Target, a DUF2004 domain-containing protein: MSDHADEVTRREHAARQAIKNGFDMEDEESGVAMFVAFHLEELAPDYWQARTGTPRPDPSAVLDVLELHGHWGEDDEMEYFDFTLPGGVTDYVISVHFDAKGKVAEISMES

Starting binder, a nanobody (VHH): EVQLVESGGGVVQPGRSLRLSCAASGFTLRFSIMHWVRQAPGKGLEWIGNIYFRSITNYNPSLKSLVTISRDDSTNTLYLQMNSLRAEDTAIYYCARRTNPPGSDSSRGRLEYWGKGTLVTVSS

Predicted complex (target, then binder):
Amino acid sequence: MSDHADEVTRREHAARQAIKNGFDMEDEESGVAMFVAFHLEELAPDYWQARTGTPRPDPSAVLDVLELHGHWGEDDEMEYFDFTLPGGVTDYVISVHFDAKGKVAEISMES
Amino acid sequence: EVQLVESGGGVVQPGRSLRLSCAASGFTLRFSIMHWVRQAPGKGLEWIGNIYFRSITNYNPSLKSLVTISRDDSTNTLYLQMNSLRAEDTAIYYCARRTNPPGSDSSRGRLEYWGKGTLVTVSS
Repeated sequence: MSDHADEVTRREHAARQAIKNGFDMEDEESGVAMFVAFHLEELAPDYWQARTGTPRPDPSAVLDVLELHGHWGEDDEMEYFDFTLPGGVTDYVISVHFDAKGKVAEISMES
Repeated sequence: EVQLVESGGGVVQPGRSLRLSCAASGFTLRFSIMHWVRQAPGKGLEWIGNIYFRSITNYNPSLKSLVTISRDDSTNTLYLQMNSLRAEDTAIYYCARRTNPPGSDSSRGRLEYWGKGTLVTVSS
């Protein structure tokens, strides 16, 4: 595996961990909380049944079904890692920004 | 298949109001950022405004007092209400869906899906 592919894999894992570690539904202004709240409110129960095994998953279970949408930007396209829900049901993403040292700098809800 | 179909254009007298519609299929409007854009004859594209989650709207400051964007989720239809129309509002009006394709550069979110447009002619 190339050094770039290894770093992409490492950053994807780091991004997923950062999303989970920073997740707090009480922080209503955070991008992760907004993403989760909006999609729980607006997607049908059968979407959640199919993806999580329950029609009303806990908010943290939403994070478990996120898929990597893509990565882009500077640093050989490793500056931003975007995650979204499976099935093409939303244009919104959770975006994780990596700084020049390869560390997570910011998490936001984008489109 | 994603489709956007604008309607409601036509010839209208100055000072009148007009509501344009954009019927969307192949996706659900409330999960997208939607835009209205216009192009007057011989001119470039002019952004009118957008609408995104929880129906939050943003408008071109030069048009803000004249236009209102809204959305009807039950019919998956986007609207543009225009008031006090003038000859300079003559243009082809488009609705557009902003997407975030994988691997995009820092210009995230491009208007990738456009309708054919609907012509509004403001003439006495």

The site comprised a helical stretch of the target from M34 to E42, loop residues including D91, Y92 and S111, and strand residues including H69, W72 and M109. The binder's CDR1 and CDR2 lay against the helix and the loop around D91, while its CDR3 reached target D91 and H69. Residues are numbered sequentially along each chain, not by an antibody scheme.

All structures and binding outcomes were predicted by computer, not measured. Each mutant was made from and compared with the template, the best design up to that point, which was initially the starting binder.

## Mutant 1: R97→Y and S104→V

Predicted engagement of the target waned with R97→Y and S104→V. Binder R97 had formed a salt bridge with target D91, against which the tyrosine merely rested, and position 104 lost a faint contact with target W72. The missing charge pair seemed the likelier cause, although the edits were not separated.

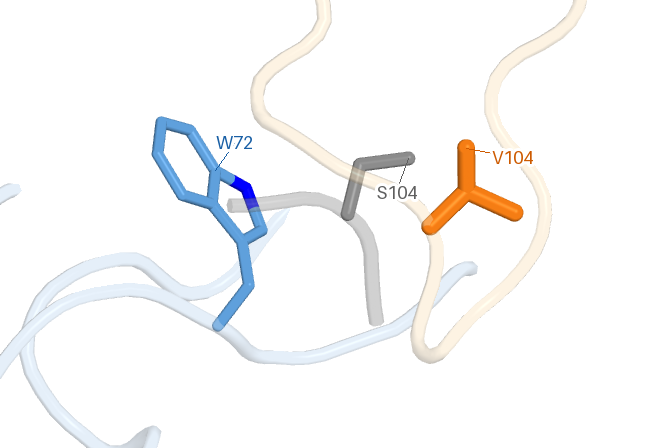
The S104→V edit near target W72, with the old side chain in gray, the new one in orange and the target in blue. Only one of the repeated predictions is pictured each time, with dashes for its possible hydrogen bonds; the text follows the consensus of the predictions, so the two can differ.

## Mutant 2: R54→S and R97→S

Benchmarked against the template, the mutant with R54→S and R97→S ranked far lower for predicted binding. It could not be placed reliably on the target. Binder R54 had only grazed target A37, F38 and E41, so suspicion again fell on the loss of the salt bridge between R97 and target D91.

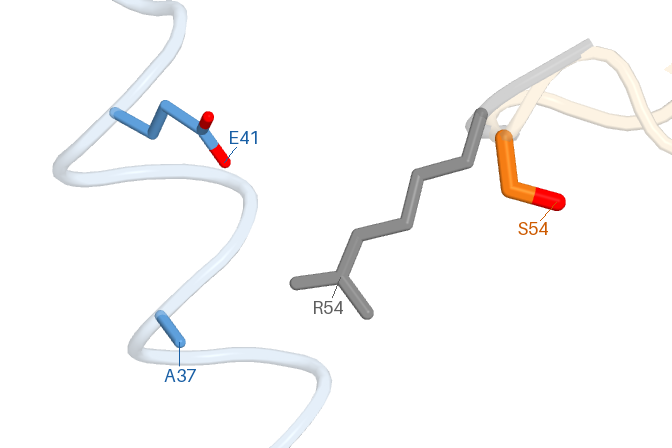
R54→S laid onto the template's pose, beside target A37 and E41.

## Mutant 3: R108→Y

After R108→Y, the predicted affinity was lower. The CDR3 arginine had brushed target W72, whereas tyrosine found no lasting partner. So marginal a contact did not clearly explain the decline.

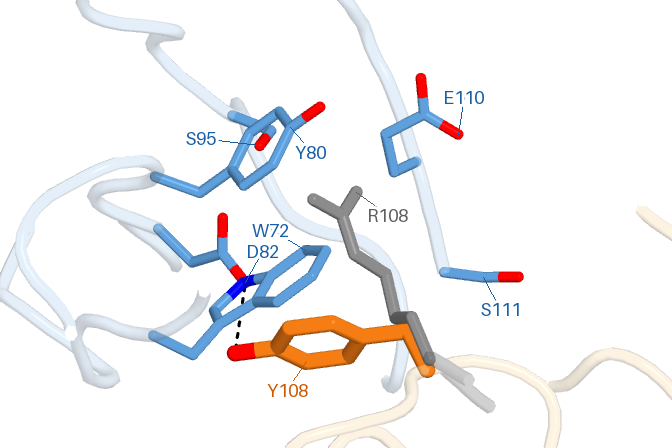
R108→Y with target W72, Y80, D82, S95, E110 and S111.

## Mutant 4: F53→Y

Upon F53→Y, the complex was predicted to form less readily. Both rings packed against target M34, F38, Y92 and M109, and the backbone hydrogen bond to Y92 remained, but binder R30 lost its hydrogen bond to the backbone of target E42. The added hydroxyl probably suited this largely nonpolar pocket poorly.

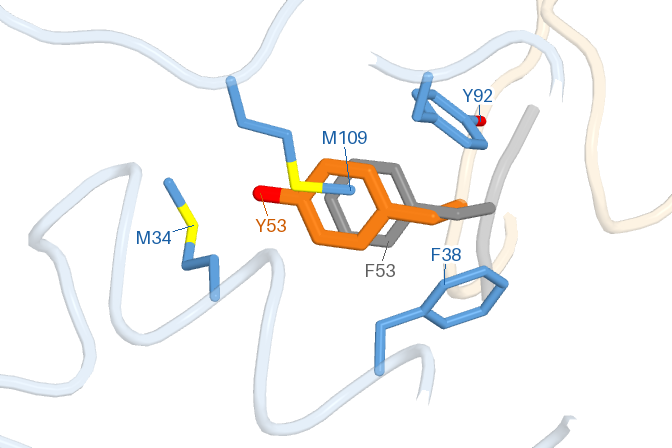
F53→Y among target M34, F38, Y92 and M109.

## Mutant 5: F31→T and G103→R

Modelled engagement fell sharply with F31→T and G103→R, and no dependable pose emerged. Binder F31 had nestled against target F38, H39, E42, L43 and T90, its backbone bonded to that of D91, while binder G103 had skimmed target H71 and W72. Either the loss of the ring or the bulk of arginine could have been responsible.

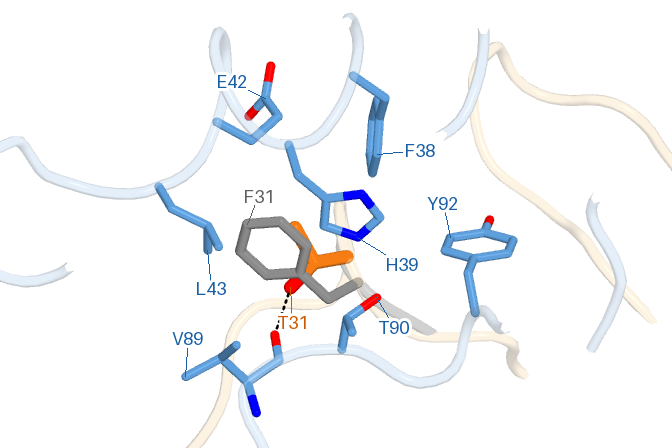
F31→T with target F38, H39, E42, L43, V89, T90 and Y92.

## Mutant 6: F31→L and S106→F

The mutant with F31→L and S106→F ranked below the template for predicted binding. Its position on the target was uncertain. Leucine, though hydrophobic, may not have matched the broad contact of the F31 ring, but the edit at binder S106, previously at the fringe of target W72, could also have contributed.

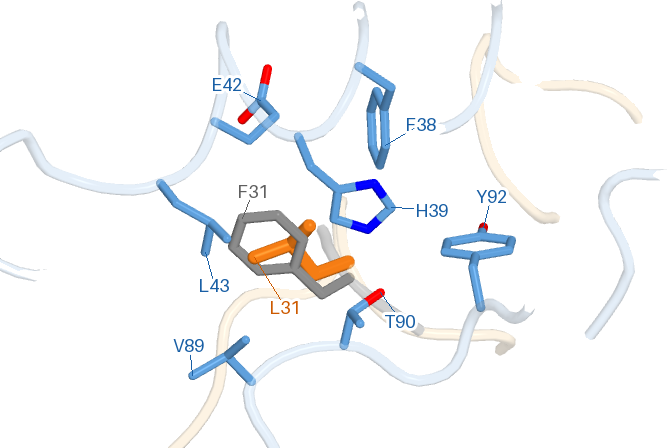
F31→L with target F38, H39, E42, L43, V89, T90 and Y92.

## Mutant 7: F53→T

After F53→T, the computed affinity was much lower. No trustworthy arrangement of the complex was obtained. Threonine was presumably too short and polar to replace the ring against target M34, F38, Y92 and M109.

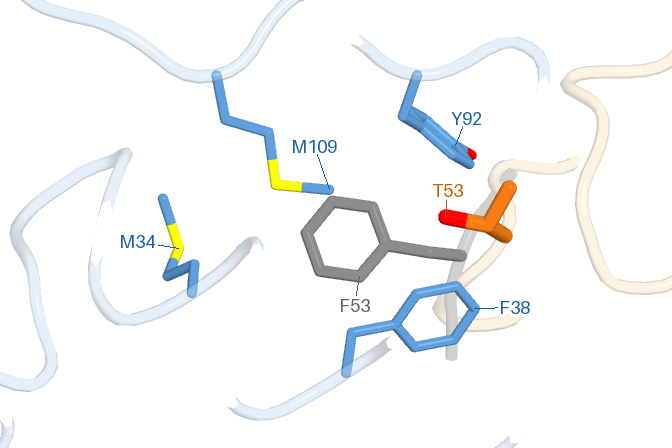
F53→T laid onto the template's pose, among target M34, F38, Y92 and M109.

## Mutant 8: S32→E

Upon S32→E, the complex was expected to form far less readily. Binder S32 had hydrogen-bonded to target D91, and the mutant had no settled pose. Glutamate would bring greater length and a negative charge next to that aspartate, plausibly causing both crowding and repulsion.

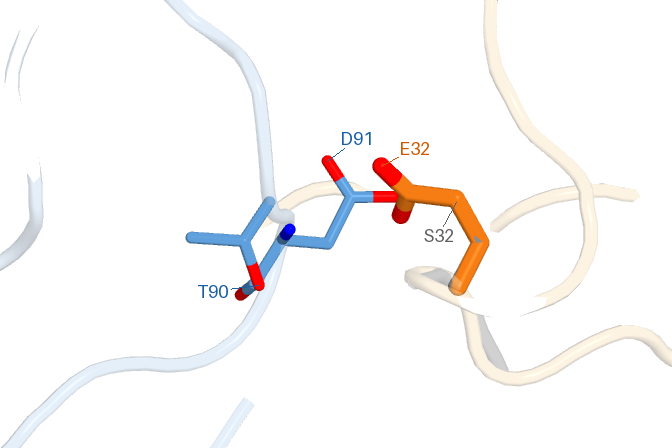
S32→E laid onto the template's pose, next to target T90 and D91.

## Mutant 9: Y52→I

Predicted engagement intensified with Y52→I, and this mutant became the template. Old and new side chains alike made only glancing contact with target Y92, but binder R98 gained a hydrogen bond to the backbone of target S111. The benefit may have been indirect, with the smaller residue letting neighbouring loops settle.

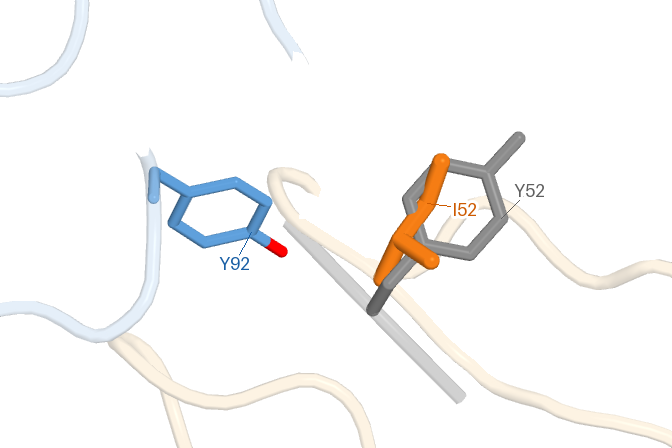
Y52→I beside target Y92.

## Mutant 10: F53→W

Set against the new template, the F53→W mutant ranked lower for predicted binding. Tryptophan kept the contacts with target M34, F38, Y92 and M109, but the hydrogen bond from binder R98 to target S111 disappeared. As with tyrosine, a side chain larger than phenylalanine may have disturbed the fit elsewhere.

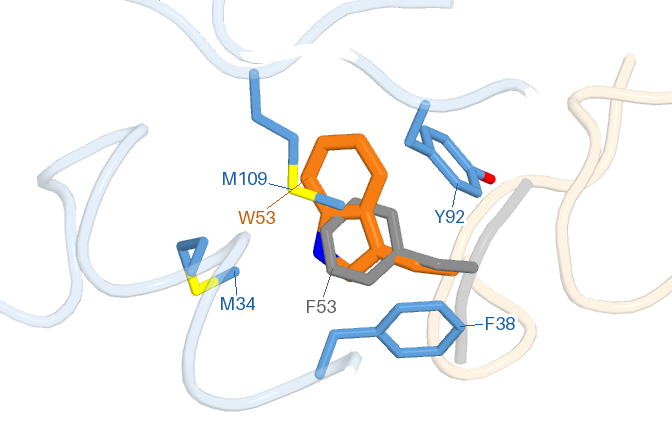
F53→W among target M34, F38, Y92 and M109.

## Mutant 11: T99→H

After T99→H, the modelled affinity was lower. Threonine had made no consistent contact, whereas histidine hydrogen-bonded to target D91, and binder R98 lost its bond to target S111. Since binder S32 and R97 already engaged that aspartate, a further partner perhaps added too little to compensate.

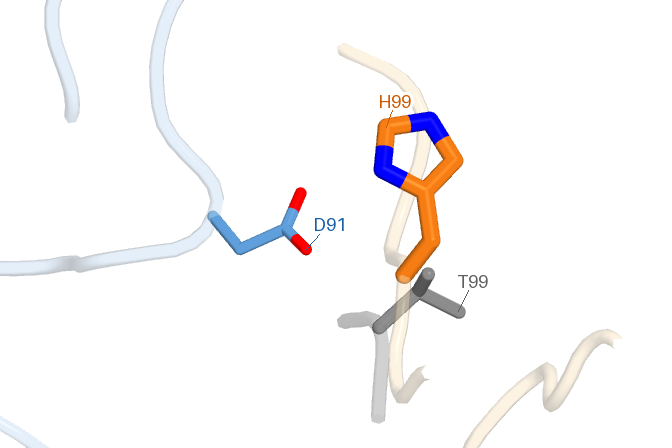
T99→H beside target D91.

## Mutant 12: S32→R and N100→H

Upon S32→R and N100→H, the complex was predicted to form much less readily. Arginine replaced the serine's hydrogen bond to target D91 with packing and a salt bridge. Binder position 100 exchanged a backbone hydrogen bond to target H69 and contact with S111 for contact with W72 and a hydrogen bond to D82. These apparently reasonable contacts did not explain so large a loss.

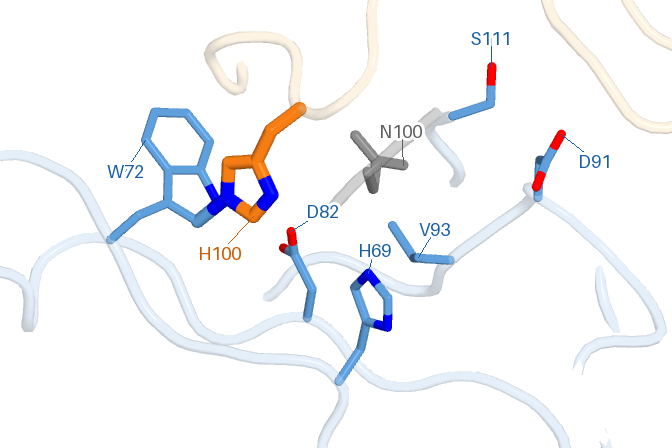
N100→H with target H69, W72, D82, D91, V93 and S111.

## Mutant 13: R30→Y and G103→D

Computed engagement weakened with R30→Y and G103→D. Tyrosine lay against target F38 and E42 and hydrogen-bonded to the latter, but lacked the arginine's salt bridge to E42. Binder position 103 lost its light contact with target G70 and H71. The pose also shifted, bringing binder S32 against target D91 and binder I33 to target E110 and S111, while binder F31 left target H39. Neither edit could be singled out.

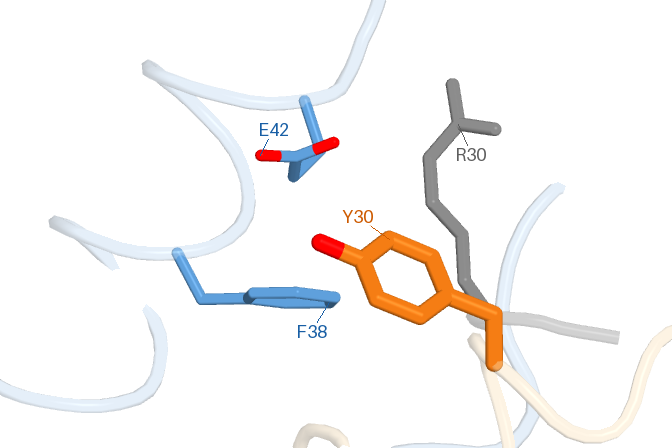
R30→Y beside target F38 and E42.

## Mutant 14: S32→R

Compared with the template, the S32→R mutant ranked far lower for predicted binding. It yielded no reliable pose, and showed that this edit sufficed for a large loss like that of mutant 12. With both charges disfavored, the space beside target D91 appeared to need a small hydrogen-bonding residue such as serine.

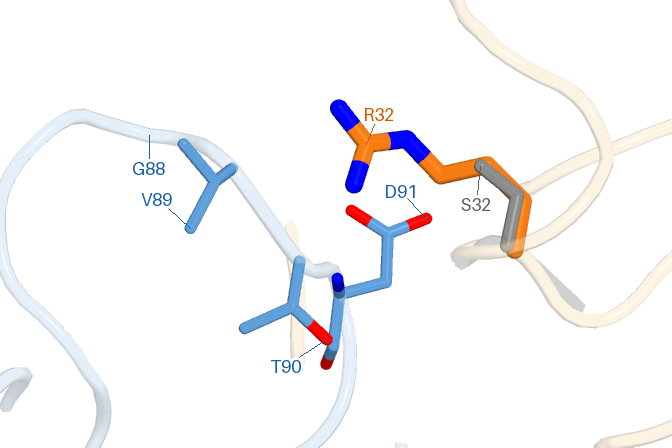
S32→R with target G88, V89, T90 and D91.

## Mutant 15: I33→S

After I33→S, the predicted affinity was higher, and the edit joined Y52→I in the template. Isoleucine had packed against target Y92 and S111, which serine scarcely reached, but neighbouring binder S32 gained a backbone hydrogen bond to target Y92. Removing bulk may have let the CDR1 backbone approach more closely.

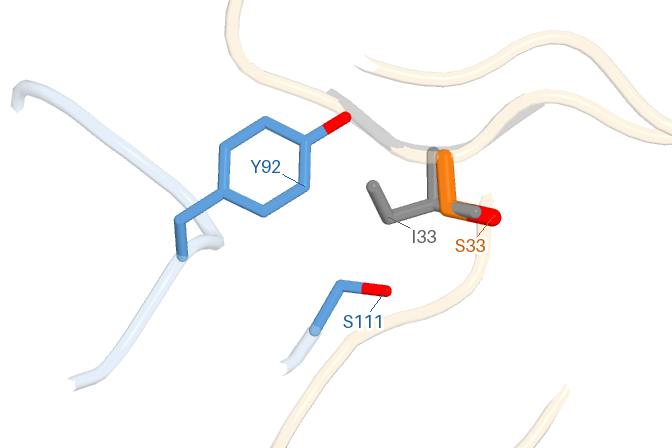
I33→S near target Y92 and S111.

## Mutant 16: R98→S

Upon R98→S, the complex was expected to form about as readily, and the edit was not kept. In this template binder R98 only skirted target D91 and S111, as did serine, so there was apparently little to lose.

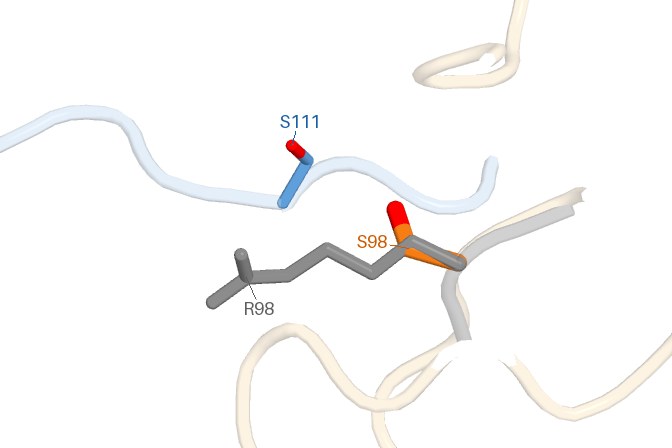
R98→S beside target S111.

## Mutant 17: R54→W and R98→Y

Predicted engagement strengthened with R54→W and R98→Y, and both were carried forward. Binder R54 had by now rested on target F38 and formed a salt bridge with E41. Tryptophan instead covered target M34, A37 and F38 while hydrogen-bonding to E41, and binder Y98 leaned on target S111.

Elsewhere, binder I52 closed onto target Y92 and binder D105 paired its backbone with those of target H71 and G73, although binder R30 lost its bond to the backbone of target E42. Wider nonpolar coverage of the helix was a plausible benefit, but neither edit was tested alone.

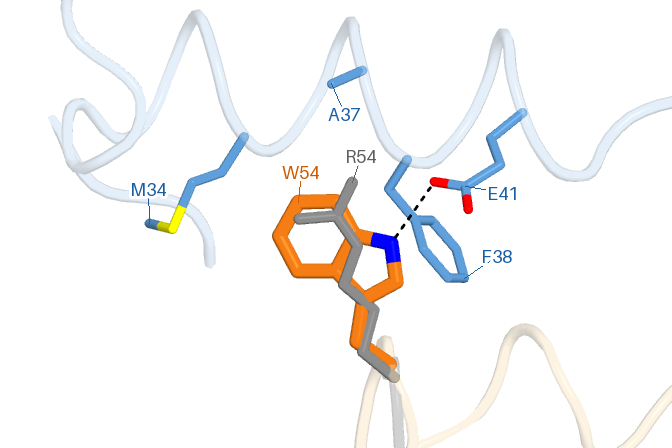
R54→W with target M34, A37, F38 and E41.

## Mutant 18: F53→L

The F53→L mutant ranked about level with the template for predicted binding and was not adopted. Leucine preserved the packing against target F38, Y92 and M109 and the backbone bond to Y92, suggesting that aromaticity was dispensable here. Binder S33 and N100 gained contact with target S111 and V93, respectively, while binder S104 and D105 lost their hydrogen bonds to target E77, H71 and G73.

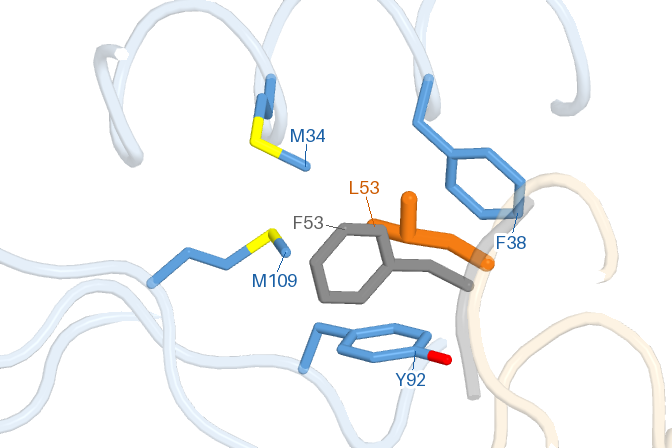
F53→L among target M34, F38, Y92 and M109.

## Mutant 19: F53→P

After F53→P, the computed affinity was far lower. Proline still touched target F38, Y92 and M109, but the backbone hydrogen bond to Y92 vanished, as did the packing of binder I52 against that tyrosine. New contacts from binder R30, S33 and S104 to target E42, Y92 and E77, respectively, did not compensate. Proline has no amide hydrogen and constrains the backbone, which probably accounted for the loss.

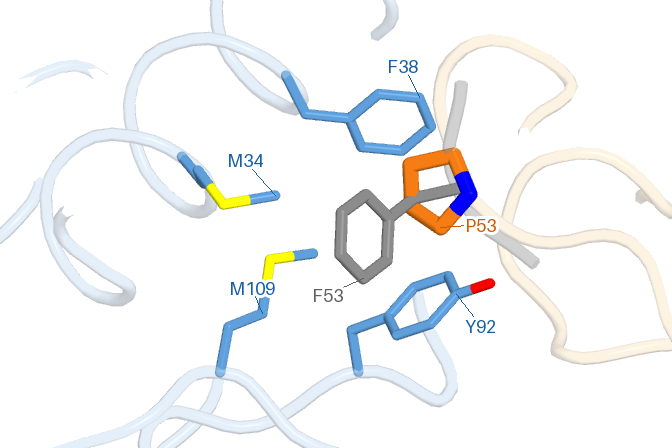
F53→P among target M34, F38, Y92 and M109.

## The resulting design

The best design was mutant 17, which carried I33→S, Y52→I, R54→W and R98→Y. It ranked far above the starting binder for predicted binding, and its interface was modelled with confidence.

Its sequence: EVQLVESGGGVVQPGRSLRLSCAASGFTLRFSSMHWVRQAPGKGLEWIGNIIFWSITNYNPSLKSLVTISRDDSTNTLYLQMNSLRAEDTAIYYCARYTNPPGSDSSRGRLEYWGKGTLVTVSS

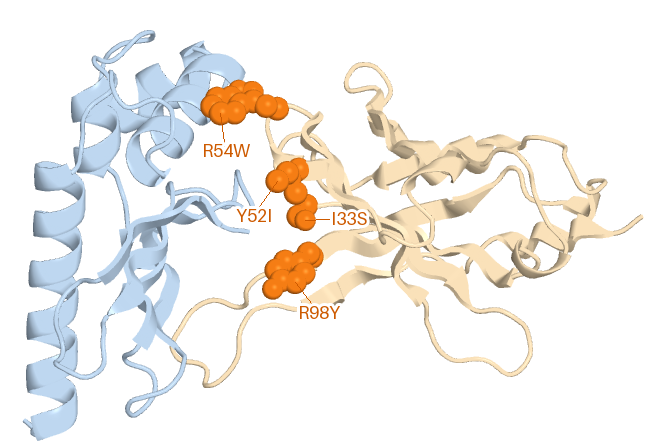
The whole final complex, with the target in pale blue, the binder in pale orange and the side chains that differ from the start as orange spheres.

## What the target wanted from a binder

The predictions favored nonpolar side chains around target F38 and Y92. Binder position 53 did best with phenylalanine or leucine and a backbone able to hydrogen-bond to target Y92, whereas tyrosine, tryptophan and especially threonine and proline were residues to avoid. Binder F31 and W54 covered the helix, though the evidence for both came from paired edits.

Around the target's acidic residues, the predictions favored a small serine at binder position 32, where long charged residues of either sign were costly. Paired edits also supported keeping binder R97 and R30, which formed salt bridges with target D91 and E42, respectively.

The smaller binder residues S33 and I52 were preferred beside target Y92. In the best design, binder Y98 lay on target S111, and the CDR3 backbone at G103 and D105 bonded along target H69, H71 and G73. Overall, the predictions favored side chains that fitted their space and left room for backbone hydrogen bonds, and an extra contact alone did not ensure a gain.